The target is a PadR family transcriptional regulator from Brevundimonas sp.

Target sequence: MNPFPRKPSAQTCLVLEALAGAGADPLYGLEIAARTKLKSGTLYPILARLSDRGLVEGEWLQPERPGRPPRHAYRLSAAGRKAVEELRKRGERSINLELAGQMT

Starting nanobody, numbered sequentially along the chain: QVKLQESGGGLVQPGGSLRLSCASSVPISSIPWMGWYRQAPGKQRELVAGIWNNGSPNYADSVKGRFTISRDDAKNTVFLQMNSLTTEDTAVYYCNAILLVRPMEYDYWGQGTQVTVSS

Backbone model:
Amino acid sequence: MNPFPRKPSAQTCLVLEALAGAGADPLYGLEIAARTKLKSGTLYPILARLSDRGLVEGEWLQPERPGRPPRHAYRLSAAGRKAVEELRKRGERSINLELAGQMT
Amino acid sequence: QVKLQESGGGLVQPGGSLRLSCASSVPISSIPWMGWYRQAPGKQRELVAGIWNNGSPNYADSVKGRFTISRDDAKNTVFLQMNSLTTEDTAVYYCNAILLVRPMEYDYWGQGTQVTVSS
């Protein structure tokens, strides 16, 4: 199932790329905001929609240090990682078609 | 701004009991995590006990069976009942709250209350 039948908004792509760029590590909301330059009022609806589609998960993290409280963070689900890879392939195919057209 | 006020500390003999209170300026029913932490001289701060907004508690191993964390939503207060105290429990005890205003989290601490266990 293609979770993005149309290309997502530029702001949604920024959020997906920030989460994908963290690899296996989840990101706190503040870190996502810093990486995307999105304000919380824009960022939360994007995260909520991605979560509703099963592409993003929120979780409470236990700190490694005993003196720190738990922190809330976000990461791509397995389906979310697959969806980002499919979006990247669609972008690569589009670029290749443009280059082929220029040569002809 | 959330304000947390600890009370109930003091001087107590070994084997004694104290009850700490942490009053919140906002409803604690909306606070996902509240916890008691302690810091003894020359040591790093450590978790003593915490409680999730669903009522689930979390205890440090060193206090299991002796300490009980509880919440009273009507009083906007979290309590720490401390029984069978030893000198190793001497520390400043701090109340903590983590608010989640999605996607952001906010971390609040009280000023601390001294607990001294001494003969």

Every structure and outcome here is a model's prediction, not a laboratory measurement.

The first design, N58Q with I98L, is worth a look because it is predicted to impair binding greatly. In the binder's CDR2, Gln58 gains a hydrogen bond to target Gln62, which Asn58 only grazes. In CDR3, Leu98 keeps the contact with target Trp60 but trades target Pro69 for Pro70, and the binder's framework Trp109 also loses Pro69. The altered fit along this proline-rich target loop may outweigh the new bond, though the two mutations are not separated. The starting nanobody remains the parent sequence.

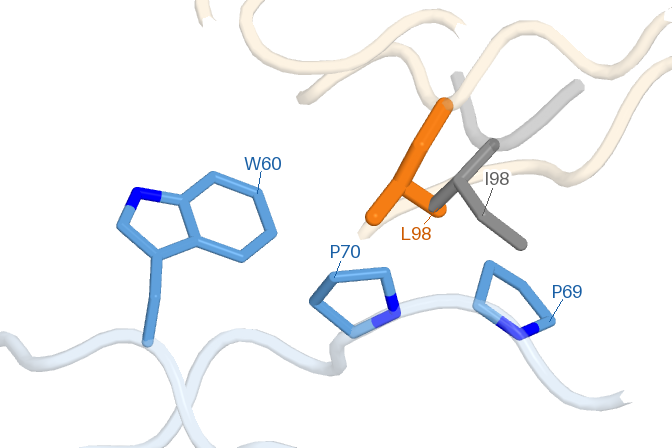
I98L beside target Trp60, Pro69 and Pro70, with the old side chain in gray, the new one in orange and target residues in blue. Only one of the repeated predictions is pictured each time, with dashes for its possible hydrogen bonds; the description keeps to bonds found in a majority of the models.

According to the structural model, L99G sharply decreases binding. The binder's Leu99 has no lasting target contact, and Gly99 only brushes target Trp60, yet the rest of CDR3 rearranges. Its Pro103 loses target Ser40 and Leu43, while its Arg102 leaves target Tyr44 and forms a salt bridge with target Asp52. Glycine makes a backbone more flexible, so the leucine may matter by holding the loop in shape. It stays.

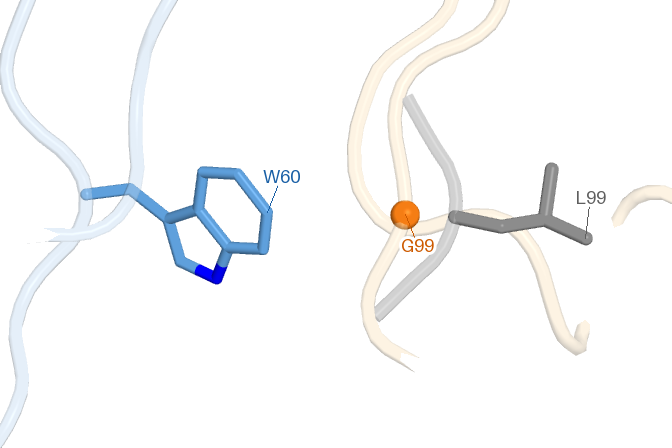
L99G near target Trp60, with the old binder laid onto the new pose.

Taken as a whole, the L100T and E105D variant may well bind less tightly than the parent sequence, the model suggests. In CDR3, Leu100 lies against target Trp60 and His72, whereas the smaller Thr100 hardly reaches Trp60. Asp105 keeps the hydrogen bond that Glu105 makes to the target's His72 backbone, but loses the salt bridge to target Arg71. Either shortened side chain could be responsible, and neither is kept.

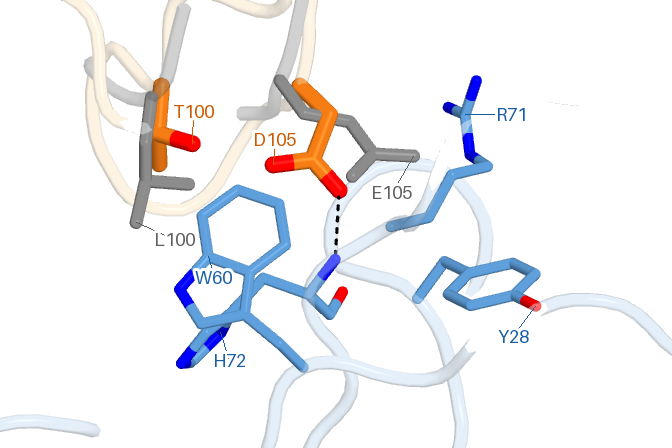
L100T and E105D with target Tyr28, Trp60, Arg71 and His72.

In this model, P32L with N96I appears to leave the binder much worse at binding. In the parent sequence, CDR1's Pro32 rests on target Trp60 and CDR3's Asn96 on target Pro69. The variant cannot be placed on the target with confidence, so there are no new contacts to explain the result. Both mutations are dropped.

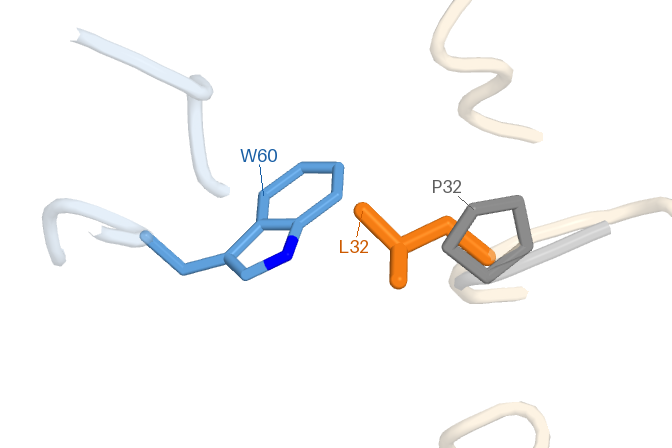
P32L near target Trp60, with the variant laid onto the earlier design's pose.

What I98K and M104L do to predicted binding is weaken it. The binder's Lys98 still meets target Trp60 and adds a hydrogen bond to the target's Pro70 backbone, but gives up Pro69. At CDR3 position 104, methionine touches target Gly29, Leu30 and Ser40, while the shorter, branched leucine only skims Ser40. The hydrogen bond seems a poor exchange for the lost packing, and the parent sequence stands.

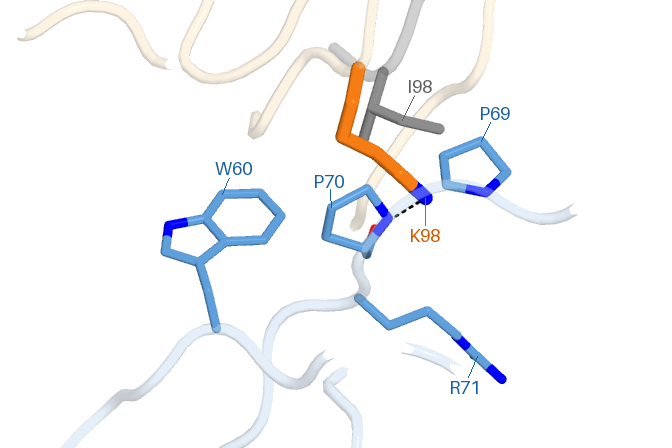
I98K among target Trp60, Pro69, Pro70 and Arg71.

If E105P is introduced into the binder, binding is expected to weaken. Proline has neither a charge nor a backbone NH, and the salt bridge to target Arg71 and the hydrogen bond to target His72 both disappear. Pro105 sits against target Tyr44 and His72 instead. Nearby, the binder's Arg102 loses Tyr44 and its Pro103 loses target Ser40 and Leu43, suggesting that this version of CDR3 accommodates another proline poorly. Glu105 is retained.

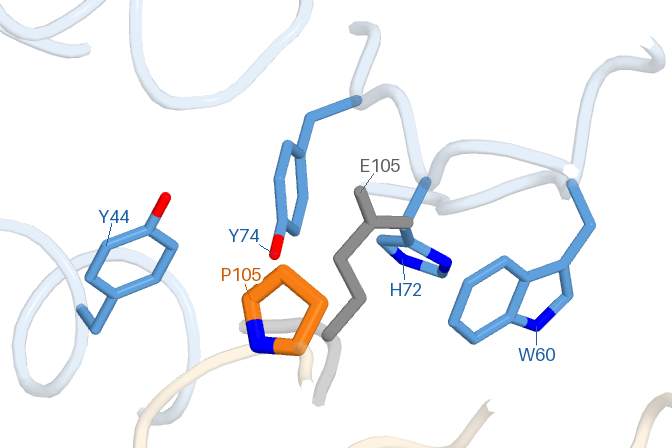
E105P with target Tyr44, Trp60, His72 and Tyr74, the old binder laid onto the new pose.

P103M deserves a look because it is predicted to improve binding. The binder's Pro103 contacts target Ser40, Leu43, Tyr44 and Tyr74. Met103 keeps Tyr74, adds a backbone hydrogen bond to it, and reaches Leu47, Ala48 and Ser51 farther along the target helix. The binder's Met104 exchanges target Gly29 and Leu30 for Tyr44. A long, flexible, nonpolar side chain probably fills this spot between helix and strand better than a compact ring. This design becomes the parent sequence.

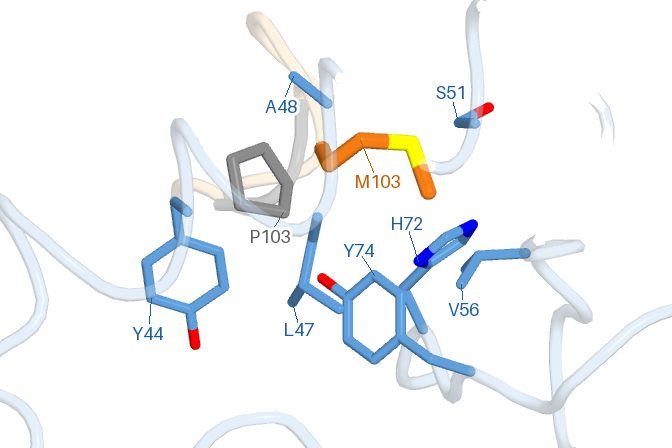
P103M among target Tyr44, Leu47, Ala48, Ser51 and Tyr74, with the old binder laid onto the new pose.

According to the structural model, N58L with R102K decreases binding. The binder's Leu58 is as marginal to target Gln62 as the asparagine it replaces. Its Arg102 now lies against target Ala48, whereas Lys102 only grazes Ala48 and Tyr44. Lysine preserves the charge but lacks arginine's broad, flat tip, which may matter on this helix, although a cost from Leu58 cannot be excluded. Neither mutation is carried forward.

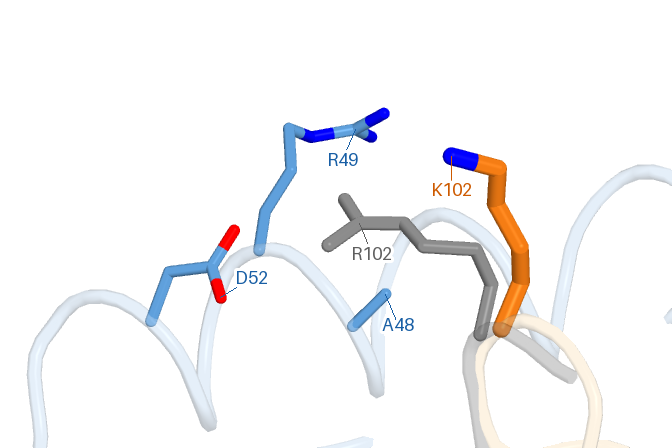
R102K near target Ala48, Arg49 and Asp52.

Taken together, L100H and M103T may well make the binder hold the target far less tightly, by this prediction. The model finds no reliable placement for the variant. In the parent sequence, Leu100 covers target Trp60 and His72, and Met103 fills the space by target Leu47 and Tyr74. Making both more polar plausibly removes important hydrophobic anchors, but there are no variant contacts to confirm this. The parent sequence is unchanged.

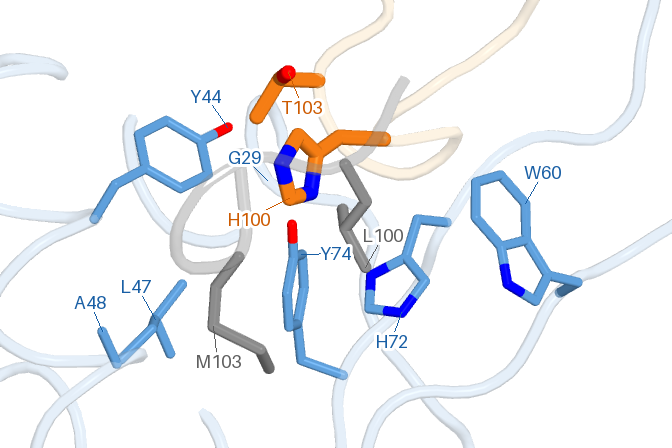
L100H and M103T near target Leu47, Trp60, His72 and Tyr74, with the variant laid onto the earlier design's pose.

In this model, N58D appears to leave the binder no better or worse at binding. Its Asp58 forms a hydrogen bond with target Gln62, where asparagine makes only a glancing contact. A bond at the edge of an interface competes with water and may bring little net gain. The mutation is not adopted here.

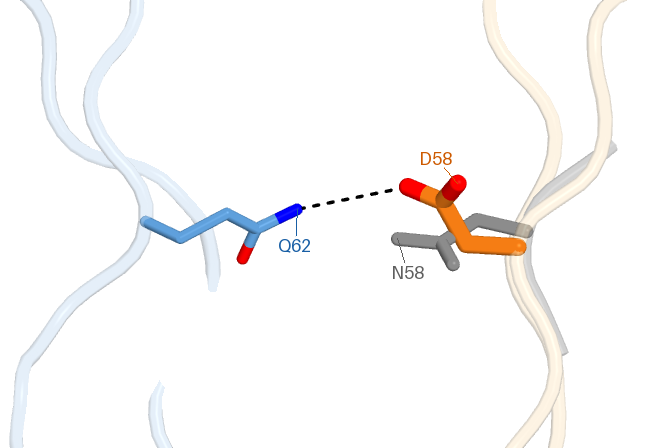
N58D beside target Gln62.

What E105S does to predicted binding is leave it about as it is. The binder's Ser105 loses the salt bridge to target Arg71 and the hydrogen bond to the target's His72 backbone, keeping only light contact with target Trp60 and His72. With Met103 in place, the glutamate's interactions seem to contribute less than their appearance suggests. The parent sequence stays.

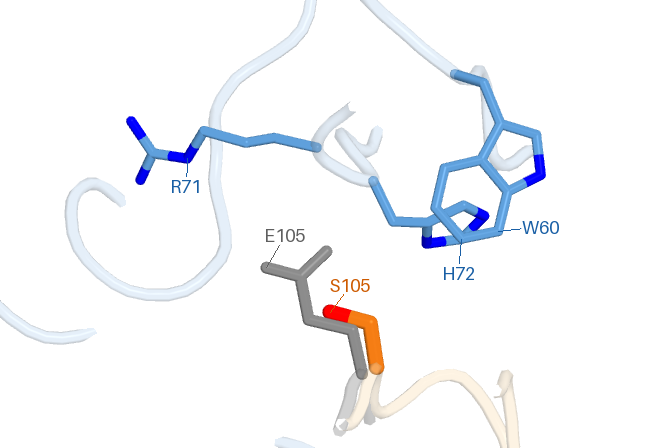
E105S with target Trp60, Arg71 and His72.

If P32Y and M103L are introduced, binding is expected to weaken greatly. The binder's Tyr32 still touches target Trp60. Its Leu103 keeps target Leu47, Ala48 and Tyr74, including the backbone hydrogen bond, but falls short of Ser51. These small contact changes do not explain so large a drop, which could come from leucine's branching or tyrosine's bulk in CDR1. Both are discarded.

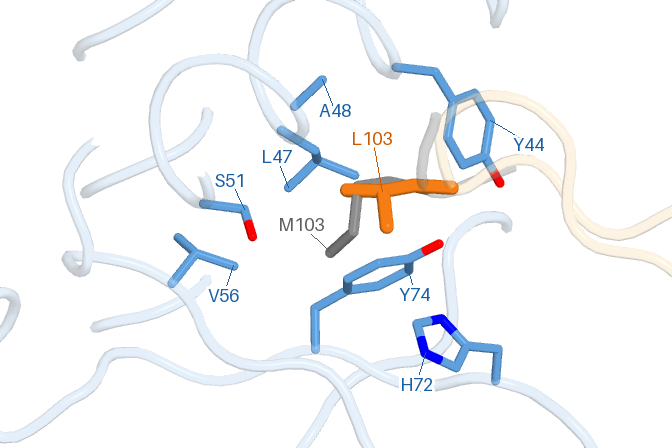
M103L among target Leu47, Ala48, Ser51 and Tyr74.

N96R with E105K merits a look because it is predicted to impair binding severely. The binder's Arg96 stays on target Pro69, while Lys105 abandons target Arg71 and His72 for Trp60. The binder's framework Tyr37 also loses its hold on target Gly67, Arg68 and Pro69. Since serine is tolerated at 105, the lost salt bridge is an unlikely sole cause. Added positive charge near the target's arginines, or crowding by Arg96, is more plausible. Neither mutation is kept.

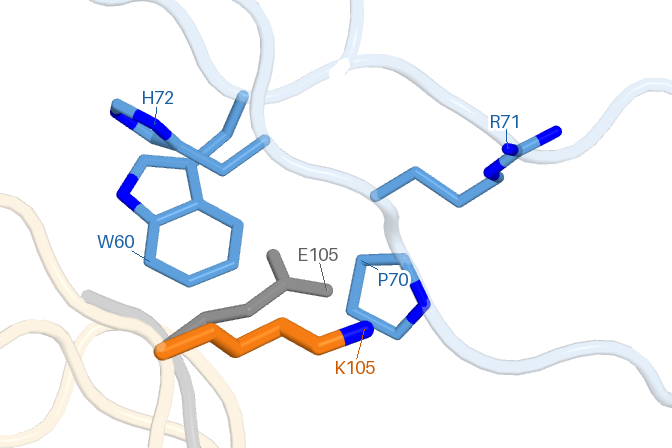
E105K with target Trp60, Pro70, Arg71 and His72.

According to the structural model, N58D with E105P increases binding. The binder's Asp58 only brushes target Gln62 this time, while Pro105 exchanges the polar links to target Arg71 and His72 for contact with the rings of target Tyr44 and His72. N58D alone is neutral in the same parent sequence, which points to the proline or to the combination. E105P is unfavorable in the starting nanobody, so its value seems to depend on context, perhaps on the loop shape that Met103 allows. Both mutations enter the parent sequence.

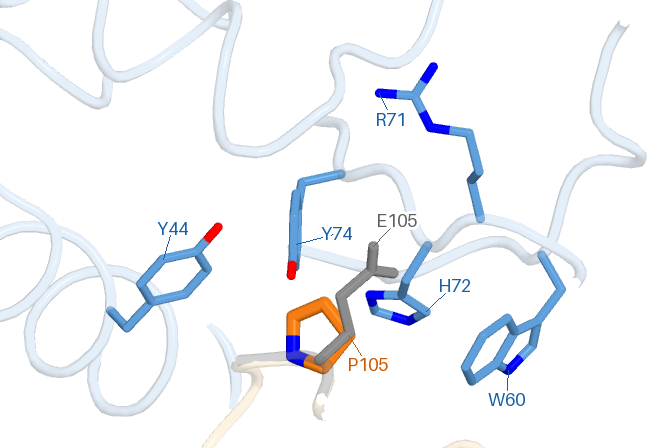
E105P among target Tyr44, Trp60, Arg71, His72 and Tyr74.

Taken as a pair, I98R and M103P may well give much looser binding than the parent sequence, the model indicates. The binder's Arg98 keeps target Trp60 and Pro69 and hydrogen bonds to the target's Pro70 backbone. Its Pro103 retains a backbone bond to target Tyr74 but no longer nestles against that ring or target Ser51. The whole binder shifts, pulling its framework Tyr37 off target Gly67 and Arg68 and breaking the bond from its Arg45 to Gly67. Undoing the earlier gain at 103 probably contributes, though Arg98 may too. Both are rejected.

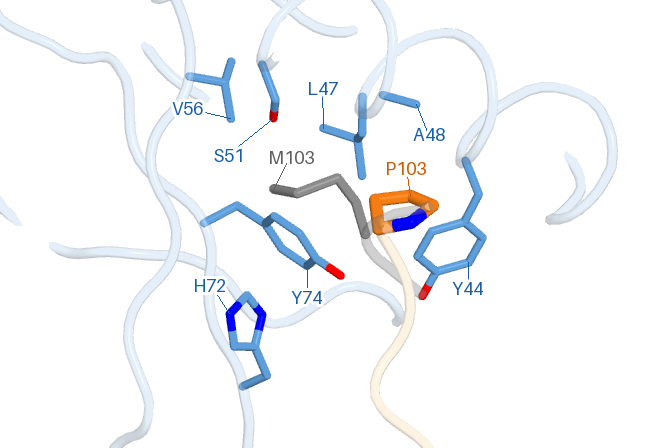
M103P with target Tyr44, Leu47, Ala48, Ser51 and Tyr74.

In this model, P32E with D107E appears to leave the binder better at binding. Its Glu32 maintains contact with target Trp60. In CDR3, Asp107 scarcely reaches target Pro69, whereas Glu107, longer by a methylene, rests against it and forms a salt bridge with target Arg68. That extra reach is the likeliest explanation, although neither mutation is tested alone. Both join the parent sequence.

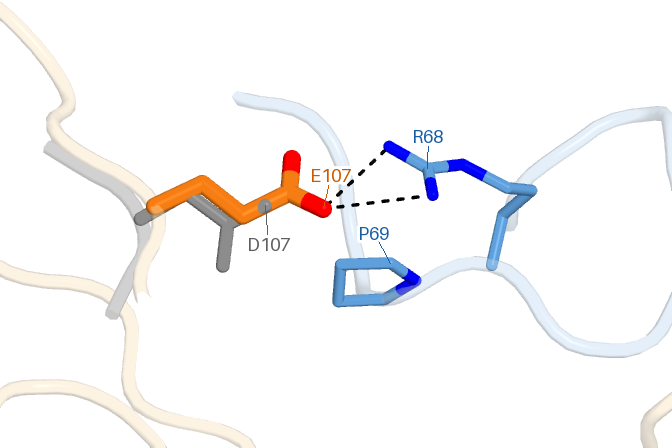
D107E beside target Arg68 and Pro69.

What I98P and R102Q do to predicted binding is weaken it greatly. The binder's Pro98 keeps target Trp60 but loses Pro69. Its Arg102, which in this parent sequence lies on target Ala48 and forms a salt bridge with target Asp52, becomes a neutral glutamine that only skims the helix. The binder's Arg45 also loses a hydrogen bond to target Gly67. New contacts with target Gln62 from the binder's Trp52 and Asp58 apparently do not compensate, and the parent sequence is retained.

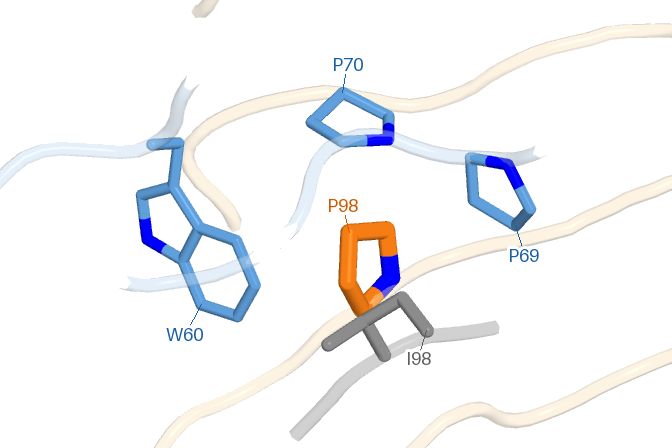
I98P with target Trp60, Pro69 and Pro70.

The best design overall carries P32E, N58D, P103M, E105P and D107E. It has a confidently modelled interface and is predicted to bind far better than the starting nanobody.

Final sequence: QVKLQESGGGLVQPGGSLRLSCASSVPISSIEWMGWYRQAPGKQRELVAGIWNNGSPDYADSVKGRFTISRDDAKNTVFLQMNSLTTEDTAVYYCNAILLVRMMPYEYWGQGTQVTVSS

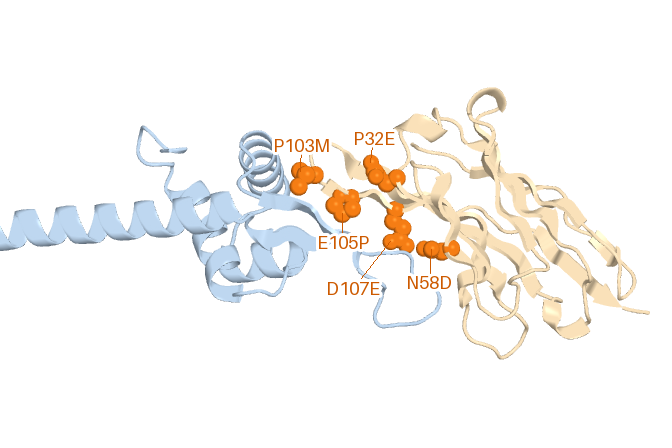
The final complex, with the target in pale blue, the binder in pale orange and the side chains that differ from the start as orange spheres.

The predictions favor a binder that covers the target's helix around Leu47, the strand residues Trp60, His72 and Tyr74, and the loop from Gly67 to Pro70. Binder position 103 does best with methionine, long and nonpolar, between the helix and target Tyr74. Binder Ile98 and Leu100 supply hydrophobic contact with target Trp60, and every design replacing either fares worse, though always with a second mutation present. Binder Leu99 seems to support the loop, and proline suits 105 in the company of Met103 and Asp58.

Around this core, the predictions favor complementary charges with enough reach: binder Arg102 for target Asp52, and binder Glu107 for target Arg68. The binder's Trp33, Tyr37, Arg45, Trp52, Asn96 and Trp109 hold the target loop and look best preserved. Binder position 32 accepts proline or glutamate, while designs with leucine or tyrosine there fare badly. The changes to avoid appear to be glycine at binder position 99, polar replacements for the hydrophobic anchors, added positive charge near the target's arginines, and giving up close packing for a stray hydrogen bond.